# Mutational analysis of a nanobody designed against phosphoglycerate mutase

Target sequence: MKKWYLMRHGQTDYNRRRCFYGSHDVSINEQGQKDAKQLQLLMQEYPVDVIYTSCLKRTQETAQLAYPDRQIQSIGDFDERGFGQWEGLTADEIQAAFPEVWQAWLGAPFEVTPPEAEVFSDFQARVWTATDCLLDSADESMALVAHLGVLRLIYQHLVDGEAVFWNIDVPQGRVLLLEERDQTWQATLL

Starting nanobody (VHH): QVQLQESGGGLVQPGGSLRLSCAASGFTLSDYSMSWVRQAPGEGREWVSYITKSRSRTYYADSVKGRFTIARDNVKNTLYLLMDSLKSDDTAVYYCARSTFQLEDNRLHLIPDVWGQGTQVTVSS

Predicted structure:
């Protein structure tokens, strides 16, 4: 029986300002530190065998605060989708600077690639491949501190391939528990 | 004694098909991730395909995607590589490998720990 505890990194200033970003390696802010300490308190009753992050600082900082006495292992294939030239810009700024590609993206966000961004299908492939590799590990329970896009892809892959990507949510400071039983995965927001 | 033995190689014309087999002994094939690796003359080893032990998910190198199919038969304890639409660039010795995943340099890597002796595939007009 595998138990996967999925957590989003703590808030950054890009989240507060509603900027697009993925590959920009920004730190969590003061609220993000509070989010991480909330995770520490919640996870005291849920011991895990191993703790993973992405290679981006915000996930590592969150995990170090949530698990201050534990070793953390980083997996680059769980880095958030790169947004290229849209990194650090709000929706309004993108519309002003890239009006044609912005309109195209609104109509087909999984097919249209923002300028210099990671192709969505490449992002999906690396996350799903890394998920399958971890499924083959011997660990029965693990924690992952990652990014909302990554957690959405993991949820679709293990729990519900029909789920609408944008409707899947893991709030900062909360934990999405995925449990495997009889080769079926179930999700619980803790 | 843990062993892997490949068979089914041979000479085939471009556009042809072959099925490679890999018989496992000394271990249960379904307990491991399994892979095919090839080595062309004068080249290093190139990963071709693998199948996970969990959920039997399959993965392919871009050079063979859509043309090759990895499969296993857990009753016969045998791994297969079905090769269609063969090209001259597919000429190589094909190895079956038992593999594990390791986290190294922040990436998950497929690391072979048992190899077969290989079977030659030659695609020639």
């Amino acid at each position: 029986m595998k138990k996967w505890y999925l957590m989003r990194h703590g808030q950054t200033d890009y989240n507060r300002r509603r900027c697009f970003y993925g590959s920009h390696d920004v730190s969590i802010n003061e609220q993000g530190q509070k989010d991480a300490k909330q995770l520490q308190l919640l996870m005291q009753e849920y011991p895990v065998d191993v703790i993973y992050t992405s290679c981006l600082k915000r996930t590592q900082e969150t995990a170090q605060l949530a698990y201050p006495d534990r070793q953390i292992q980083s997996i680059g294939d769980f880095d958030e989708r790169g947004f290229g030239q849209w990194e650090g810009l709000t929706a309004d700024e993108i519309q002003a600077a890239f009006p044609e590609v912005w309109q195209a993206w609104l109509g087909a966000p999984f097919e249209v690639t923002p300028p210099e961004a990671e192709v969505f299908s490449d992002f999906q492939a690396r996350v799903w491949t890394a998920t399958d590799c971890l499924l083959d590990s011997a660990d029965e329970s693990m924690a992952l501190v990652a990014h909302l896009g990554v957690l959405r892809l993991i949820y679709q892959h293990l729990v519900d391939g029909e789920a609408v990507f944008w409707n899947i949510d893991v709030p900062q400071g909360r934990v999405l528990l995925l449990e495997e039983r009889d080769q079926t995965w179930q999700a619980t927001l803790l | 004694q843990v062993q892997l033995q490949e068979s089914g190689g041979g000479l085939v014309q471009p556009g042809g098909s072959l099925r490679l087999s890999c018989a496992a002994s000394g271990f249960t094939l379904s307990d491991y991730s399994m892979s095919w690796v090839r080595q062309a003359p004068g080249e290093g080893r190139e990963w071709v395909s693998y199948i996970t032990k969990s959920r039997s998910r399959t993965y392919y190198a871009d050079s063979v995607k859509g043309r090759f199919t990895i499969a296993r038969d857990n009753v016969k304890n045998t791994l297969y590589l079905l090769m269609d639409s063969l090209k001259s660039d597919d000429t190589a010795v094909y190895y079956c490998a038992r593999s594990t995943f390791q986290l190294e340099d922040n990436r998950l890597h497929l690391i072979p720990d048992v190899w077969g002796q290989g079977t030659q595939v030659t695609v020639s007009s």

The target is a 2,3-diphosphoglycerate-dependent phosphoglycerate mutase from Lactobacillales. In the starting model, the binder's CDR2 loop lies against a helix carrying target Asp132, Leu135 and Asp136. CDR3 covers a hydrophobic patch on that helix and reaches the neighbouring target strand, Gln73 to Ile75.

All structures and outcomes here are computational predictions, and no binding has been measured. Residues are numbered sequentially along each chain, not by an antibody scheme, and every mutation is in the binder.

## 1. Ser54 to Tyr

Ser54, in CDR2, touches target Leu135 and hydrogen-bonds to target Asp136. The Tyr mutant ranks better and is carried forward.

Tyr54 gives up the bonds to Asp136 but reaches target Glu180, Gln183 and Trp185, hydrogen-bonding to Trp185 and the Gln183 backbone. Its hydroxyl-tipped ring probably helps by spanning a partly polar surface that serine is too short to cover.

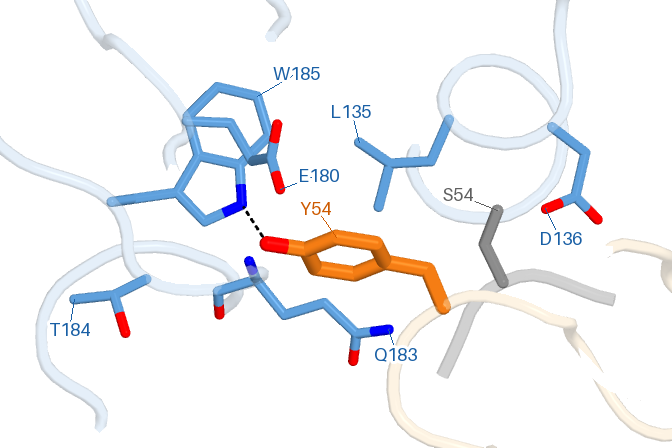
Ser54 to Tyr near target Leu135, Gln183 and Trp185, with the old side chain gray, the new one orange and target residues blue. The close-ups each come from a single predicted structure, whose polar contacts are dashed; the description keeps to bonds found in a majority of the models.

## 2. Tyr50 to Ile, Tyr54 to Arg, Leu103 to Phe, Asn106 to Gly

In CDR2, Tyr50 grazes target Thr129 and Cys133, while Tyr54 bonds to target Trp185. In CDR3, Leu103 touches target Gln73 and Ile75, and Asn106 meets target Cys55, Ser74 and Gly76.

This mutant ranks far worse than the best design so far and is dropped. It cannot be placed reliably on the target. Losing the Tyr54 ring may contribute, but the mutations cannot be separated.

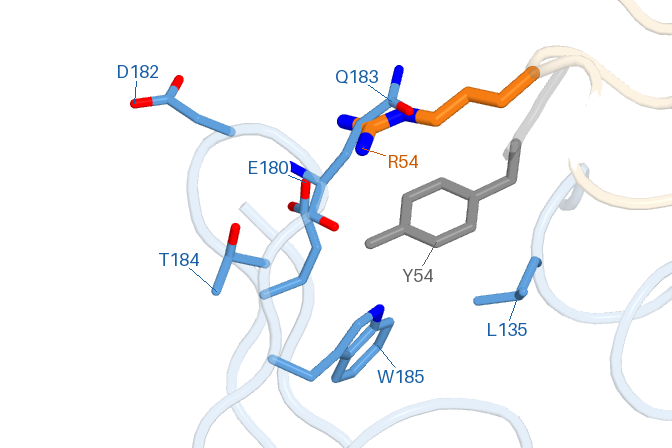
Tyr54 to Arg, overlaid on the earlier design's pose, near target Leu135, Glu180 and Trp185.

## 3. Glu104 to Ile, Asn106 to Tyr

Glu104, in CDR3, has no stable target contact. Asn106 rests against target Cys55 and Ser74 and shares a backbone hydrogen bond with target Gly76. Together the mutations rank better, and both are kept.

Tyr106 has the same partners, Ile104 still has none, and binder Leu110 now touches target Cys133. Broader packing by the ring or removal of a negative charge near an acidic site could explain the gain.

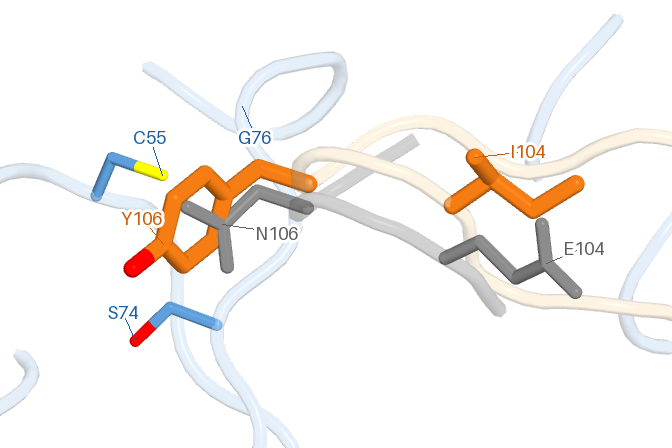
Asn106 to Tyr and Glu104 to Ile, with target Cys55, Ser74 and Gly76.

## 4. Gln102 to Pro

Gln102 lies in CDR3 without a persistent target partner. With proline the design ranks better, making it the best design so far.

Pro102 makes no lasting contact either, though CDR2 contacts shift: binder Arg57 trades hydrogen bonds to target His157 for contact with target Asp132. Proline restricts the backbone and may steady the flanking binder residues Phe101 and Leu103.

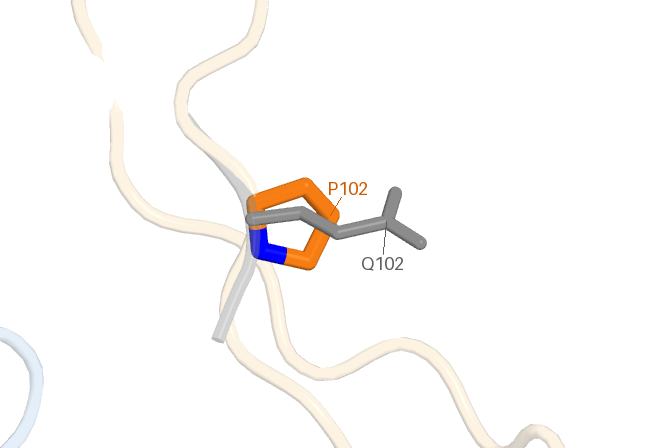
Gln102 to Pro, with no target residue near enough to draw.

## 5. Tyr54 to Glu, Phe101 to Tyr, Arg107 to Phe, Leu108 to Asn

Tyr54 touches target Leu135, Glu180 and Trp185. In CDR3, Phe101 contacts target Cys133 and Asp136, Arg107 forms a salt bridge with target Asp77, and Leu108 covers target Ala130, Cys133 and Leu134.

The combination ranks far worse, yields no dependable binding mode and is discarded. Plausible causes include an acid beside target Glu180, the lost salt bridge and polar groups on the hydrophobic patch.

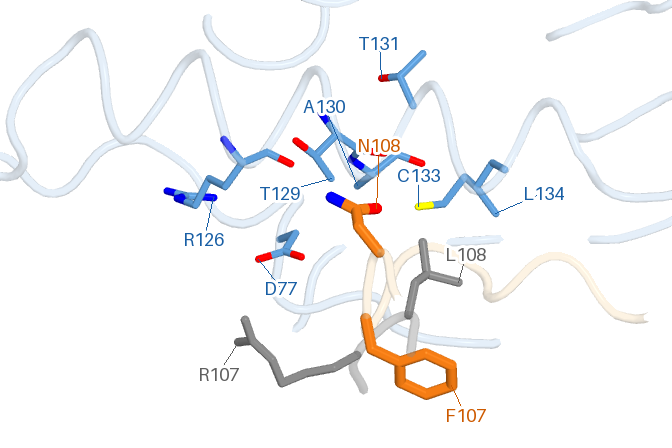
Arg107 to Phe and Leu108 to Asn, overlaid on the earlier design's pose, near target Asp77, Ala130, Cys133 and Leu134.

## 6. Ser33 to Ala

Ser33, in CDR1, hydrogen-bonds to target Asp136. Alanine ranks better and is retained.

Ala33 only brushes that aspartate, but binder Thr52 now contacts it and the Tyr54 backbone hydrogen-bonds to it. Removing the hydroxyl may let CDR2 settle around Asp136, more than repaying the lost bond.

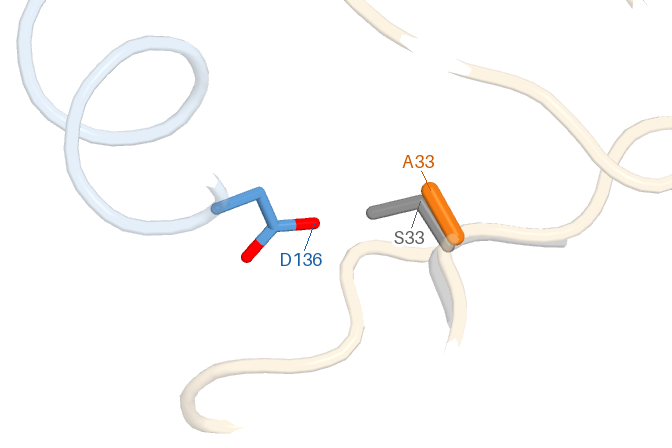
Ser33 to Ala beside target Asp136.

## 7. Tyr106 to His

Tyr106 lies against target Cys55 and Ser74, with its backbone bonded to target Gly76. The ranking is essentially unchanged, so tyrosine stays.

His106 preserves these contacts and adds a hydrogen bond to the Ser74 backbone. That bond may merely offset the smaller ring or the cost of displacing water.

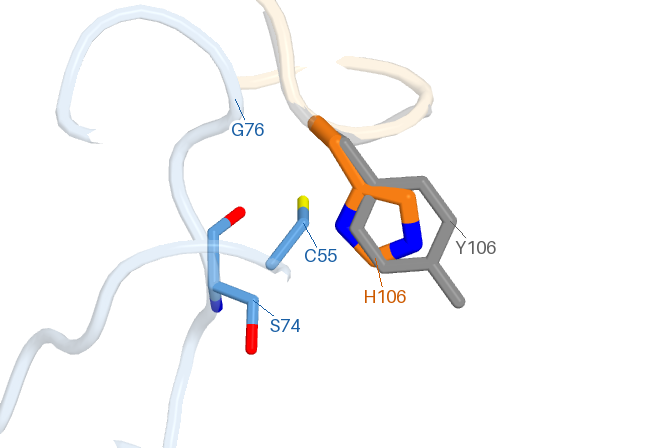
Tyr106 to His beside target Cys55, Ser74 and Gly76.

## 8. Leu108 to Trp

Leu108 sits on target Ala130, Cys133 and Leu134. Tryptophan here ranks far worse and is rejected.

Trp108 touches the same patch plus target Ile75, but binder Phe101 loses target Asp136 and binder Leu103 loses target Gln73. The bulky indole probably displaces its neighbours, suggesting that size matters here as well as hydrophobicity.

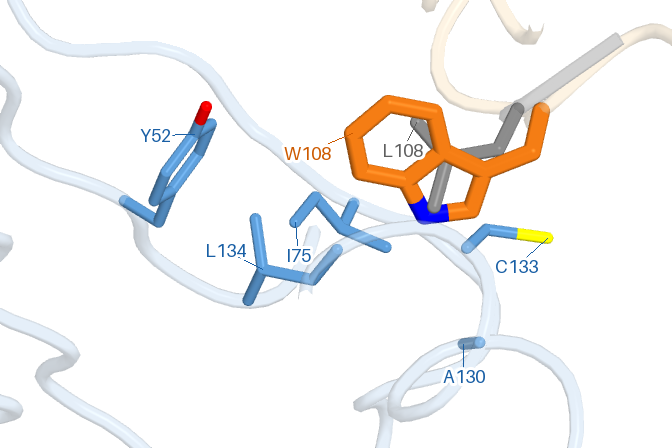
Leu108 to Trp among target Ile75, Ala130, Cys133 and Leu134.

## 9. Phe101 to Leu

Phe101 rests on target Cys133 and Asp136. The leucine mutant ranks far worse, and phenylalanine remains.

The predicted complex is too uncertain to assign new contacts. Leucine is also hydrophobic, so the position seems to need the reach or flat face of the ring.

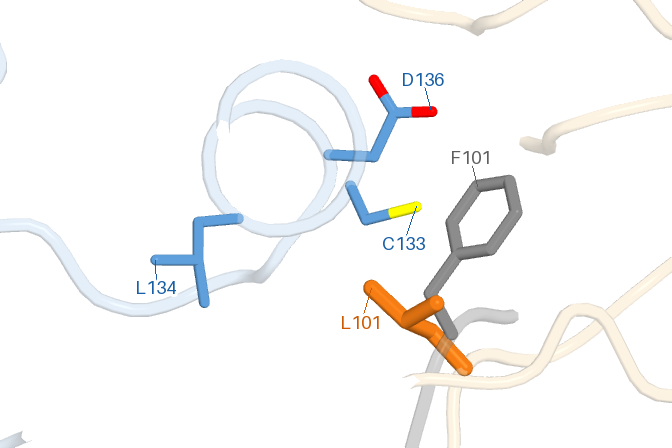
Phe101 to Leu near target Cys133, Leu134 and Asp136.

## 10. Tyr54 to Asn

Tyr54 contacts target Leu135, Glu180 and Gln183 and hydrogen-bonds to target Asp136 and Trp185. With asparagine, the design ranks far worse and is set aside.

No reliable placement emerges. The amide can form hydrogen bonds but presumably lacks tyrosine's reach and packing surface. Size alone does not explain the severity, since the starting design docks with serine here.

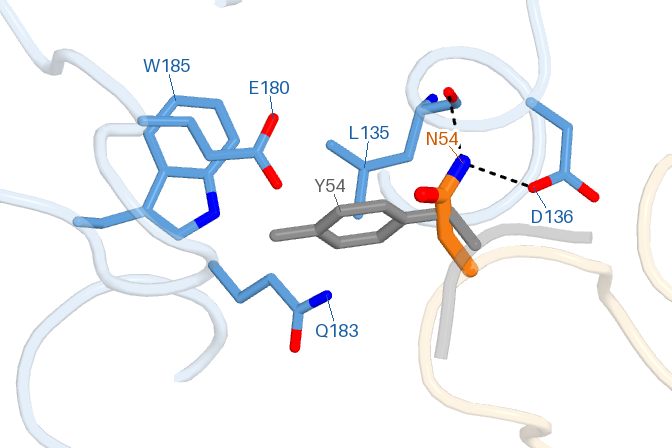
Tyr54 to Asn near target Leu135, Asp136 and Trp185.

## 11. Tyr54 to Met

The same tyrosine, spanning target Leu135 and Trp185, becomes methionine. This mutant ranks worse, so Tyr54 is kept.

Met54 retains Leu135 and the backbone bond to target Asp136 but loses target Glu180, Gln183 and Trp185. A flexible nonpolar chain apparently reproduces only part of tyrosine's role.

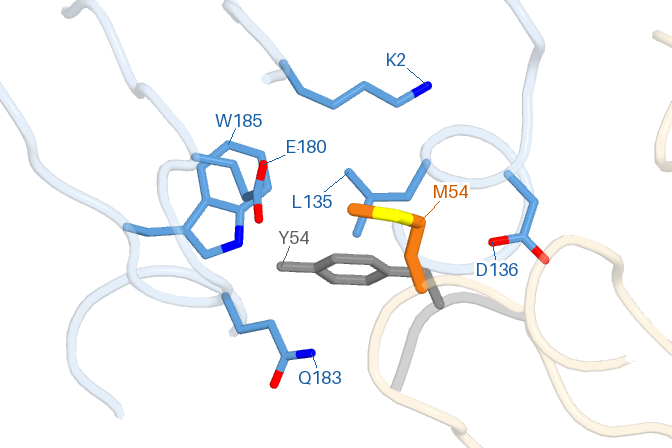
Tyr54 to Met with target Leu135, Asp136, Glu180, Gln183 and Trp185.

## 12. Leu103 to Glu

Leu103 nestles against target Tyr52, Gln73 and Ile75. Glutamate ranks far worse and is not adopted.

The binder's position becomes uncertain. A likely reason is the cost of burying a carboxylate against uncharged, partly hydrophobic residues.

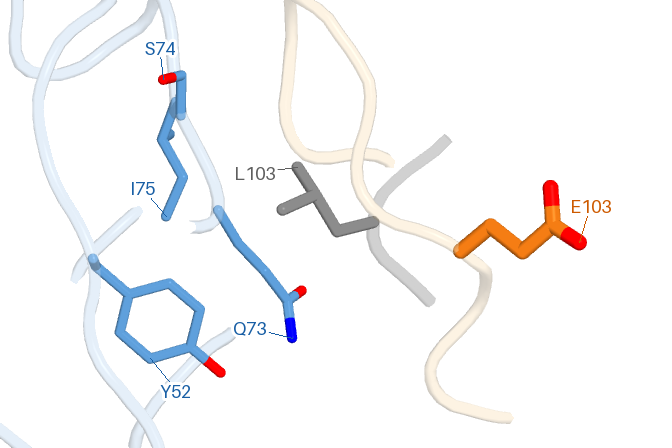
Leu103 to Glu near target Tyr52, Gln73 and Ile75.

## 13. Arg55 to Gly, Tyr106 to Lys

Arg55, in CDR2, hydrogen-bonds to the backbone of target Gln183, while Tyr106 meets target Cys55, Ser74 and Gly76. The pair ranks far worse, and neither mutation is kept.

Gly55 has no stable contact, and Lys106 loses Ser74. Binder Thr52 and Tyr59 also stop packing against target Asp136 and Asp132, respectively. A looser CDR2, the missing ring at 106 or both may be responsible.

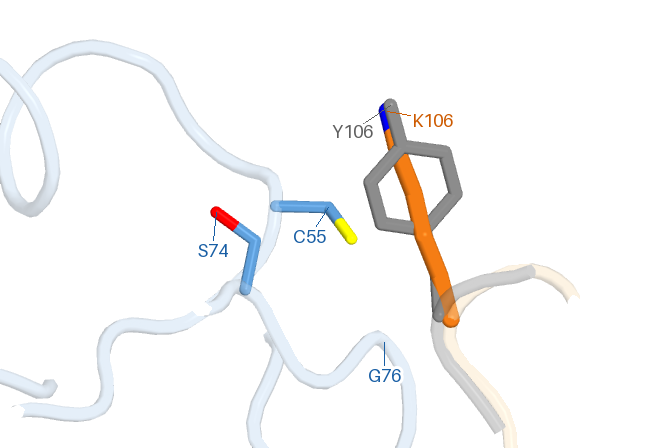
Tyr106 to Lys beside target Cys55, Ser74 and Gly76.

## 14. Ser56 to Gly, Thr100 to Ser, Tyr106 to His, His109 to Arg

Tyr106 contacts target Cys55, Ser74 and Gly76, whereas Ser56 in CDR2 and Thr100 and His109 in CDR3 have no consistent target partners. The mutant ranks better, and all four mutations are carried forward.

His106 again adds a bond to the Ser74 backbone, and the other three still lack partners. Because His106 alone makes little difference, the gain probably involves the others, perhaps through loop shape or charge. The contacts do not explain it.

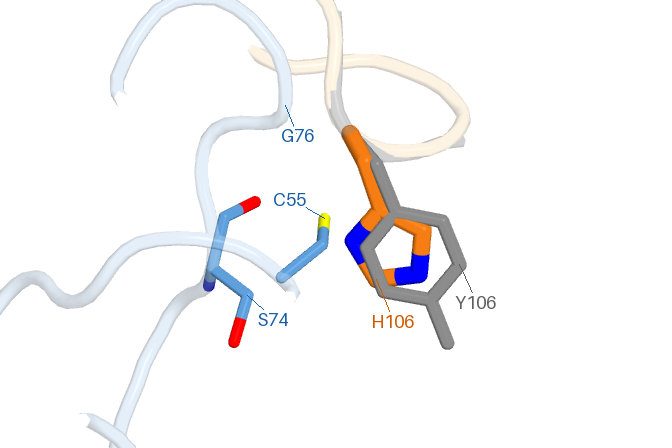
Tyr106 to His with target Cys55, Ser74 and Gly76.

## 15. Arg57 to His, Leu108 to Tyr

Arg57, in CDR2, leans on target Asp132, and Leu108 covers target Ile75, Ala130, Cys133 and Leu134. Against the best design so far, this mutant ranks far worse and is dropped.

His57 adds a hydrogen bond to Asp132, and Tyr108 keeps leucine's partners. However, binder Phe101 and Leu103 lose the same contacts as with Trp108. This suggests crowding at 108, although His57 may also contribute.

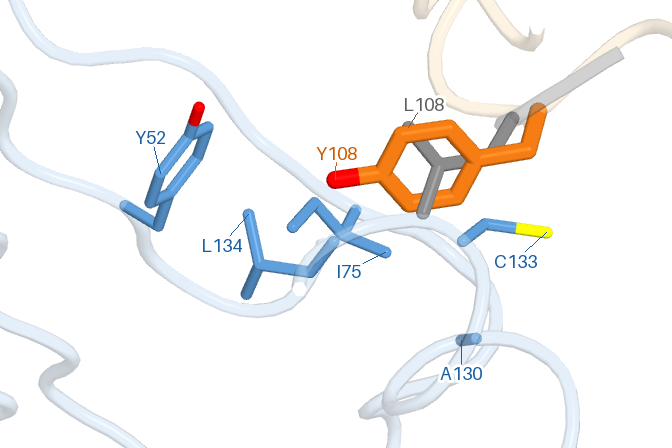
Leu108 to Tyr among target Ile75, Ala130, Cys133 and Leu134.

## Final design and target preferences

Mutant 14 is the best overall, ranking far better than the start with a confidently predicted interface. It differs from the start by Ala33, Tyr54, Gly56, Ser100, Pro102, Ile104, His106 and Arg109.

Final sequence: QVQLQESGGGLVQPGGSLRLSCAASGFTLSDYAMSWVRQAPGEGREWVSYITKYRGRTYYADSVKGRFTIARDNVKNTLYLLMDSLKSDDTAVYYCARSSFPLIDHRLRLIPDVWGQGTQVTVSS

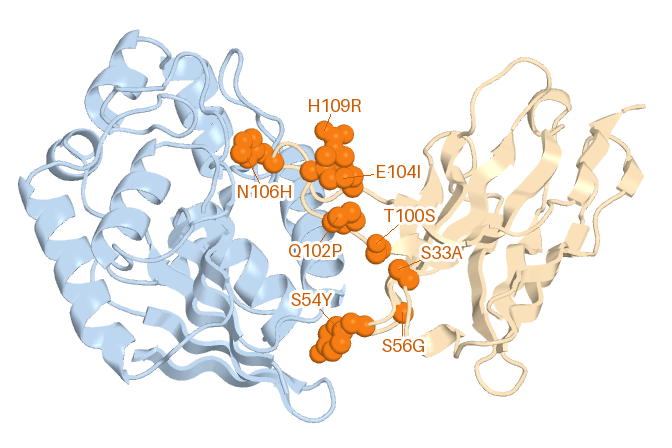
The final complex, with the target pale blue, the binder pale orange and side chains that differ from the start as orange spheres.

The predictions favor a CDR2 that surrounds the target helix's acidic residues, with binder Thr52 and Lys53 at Asp136 and binder Arg57 and Tyr59 at Asp132. Tyrosine is preferred at binder position 54, where it links target Leu135 to Trp185, while the adjacent Arg55 bonds to the backbone of target Gln183.

In CDR3, they favor phenylalanine at 101 and leucines at 103 and 108 over the hydrophobic surface around target Ile75 and Cys133. Histidine or tyrosine suits 106, whose backbone pairs with target Gly76. Binder Ala33 and Pro102 appear to help indirectly.

The changes to avoid, on these predictions, are losing the rings at 54 and 101, placing a negative charge at 103 and putting a bulky aromatic at 108.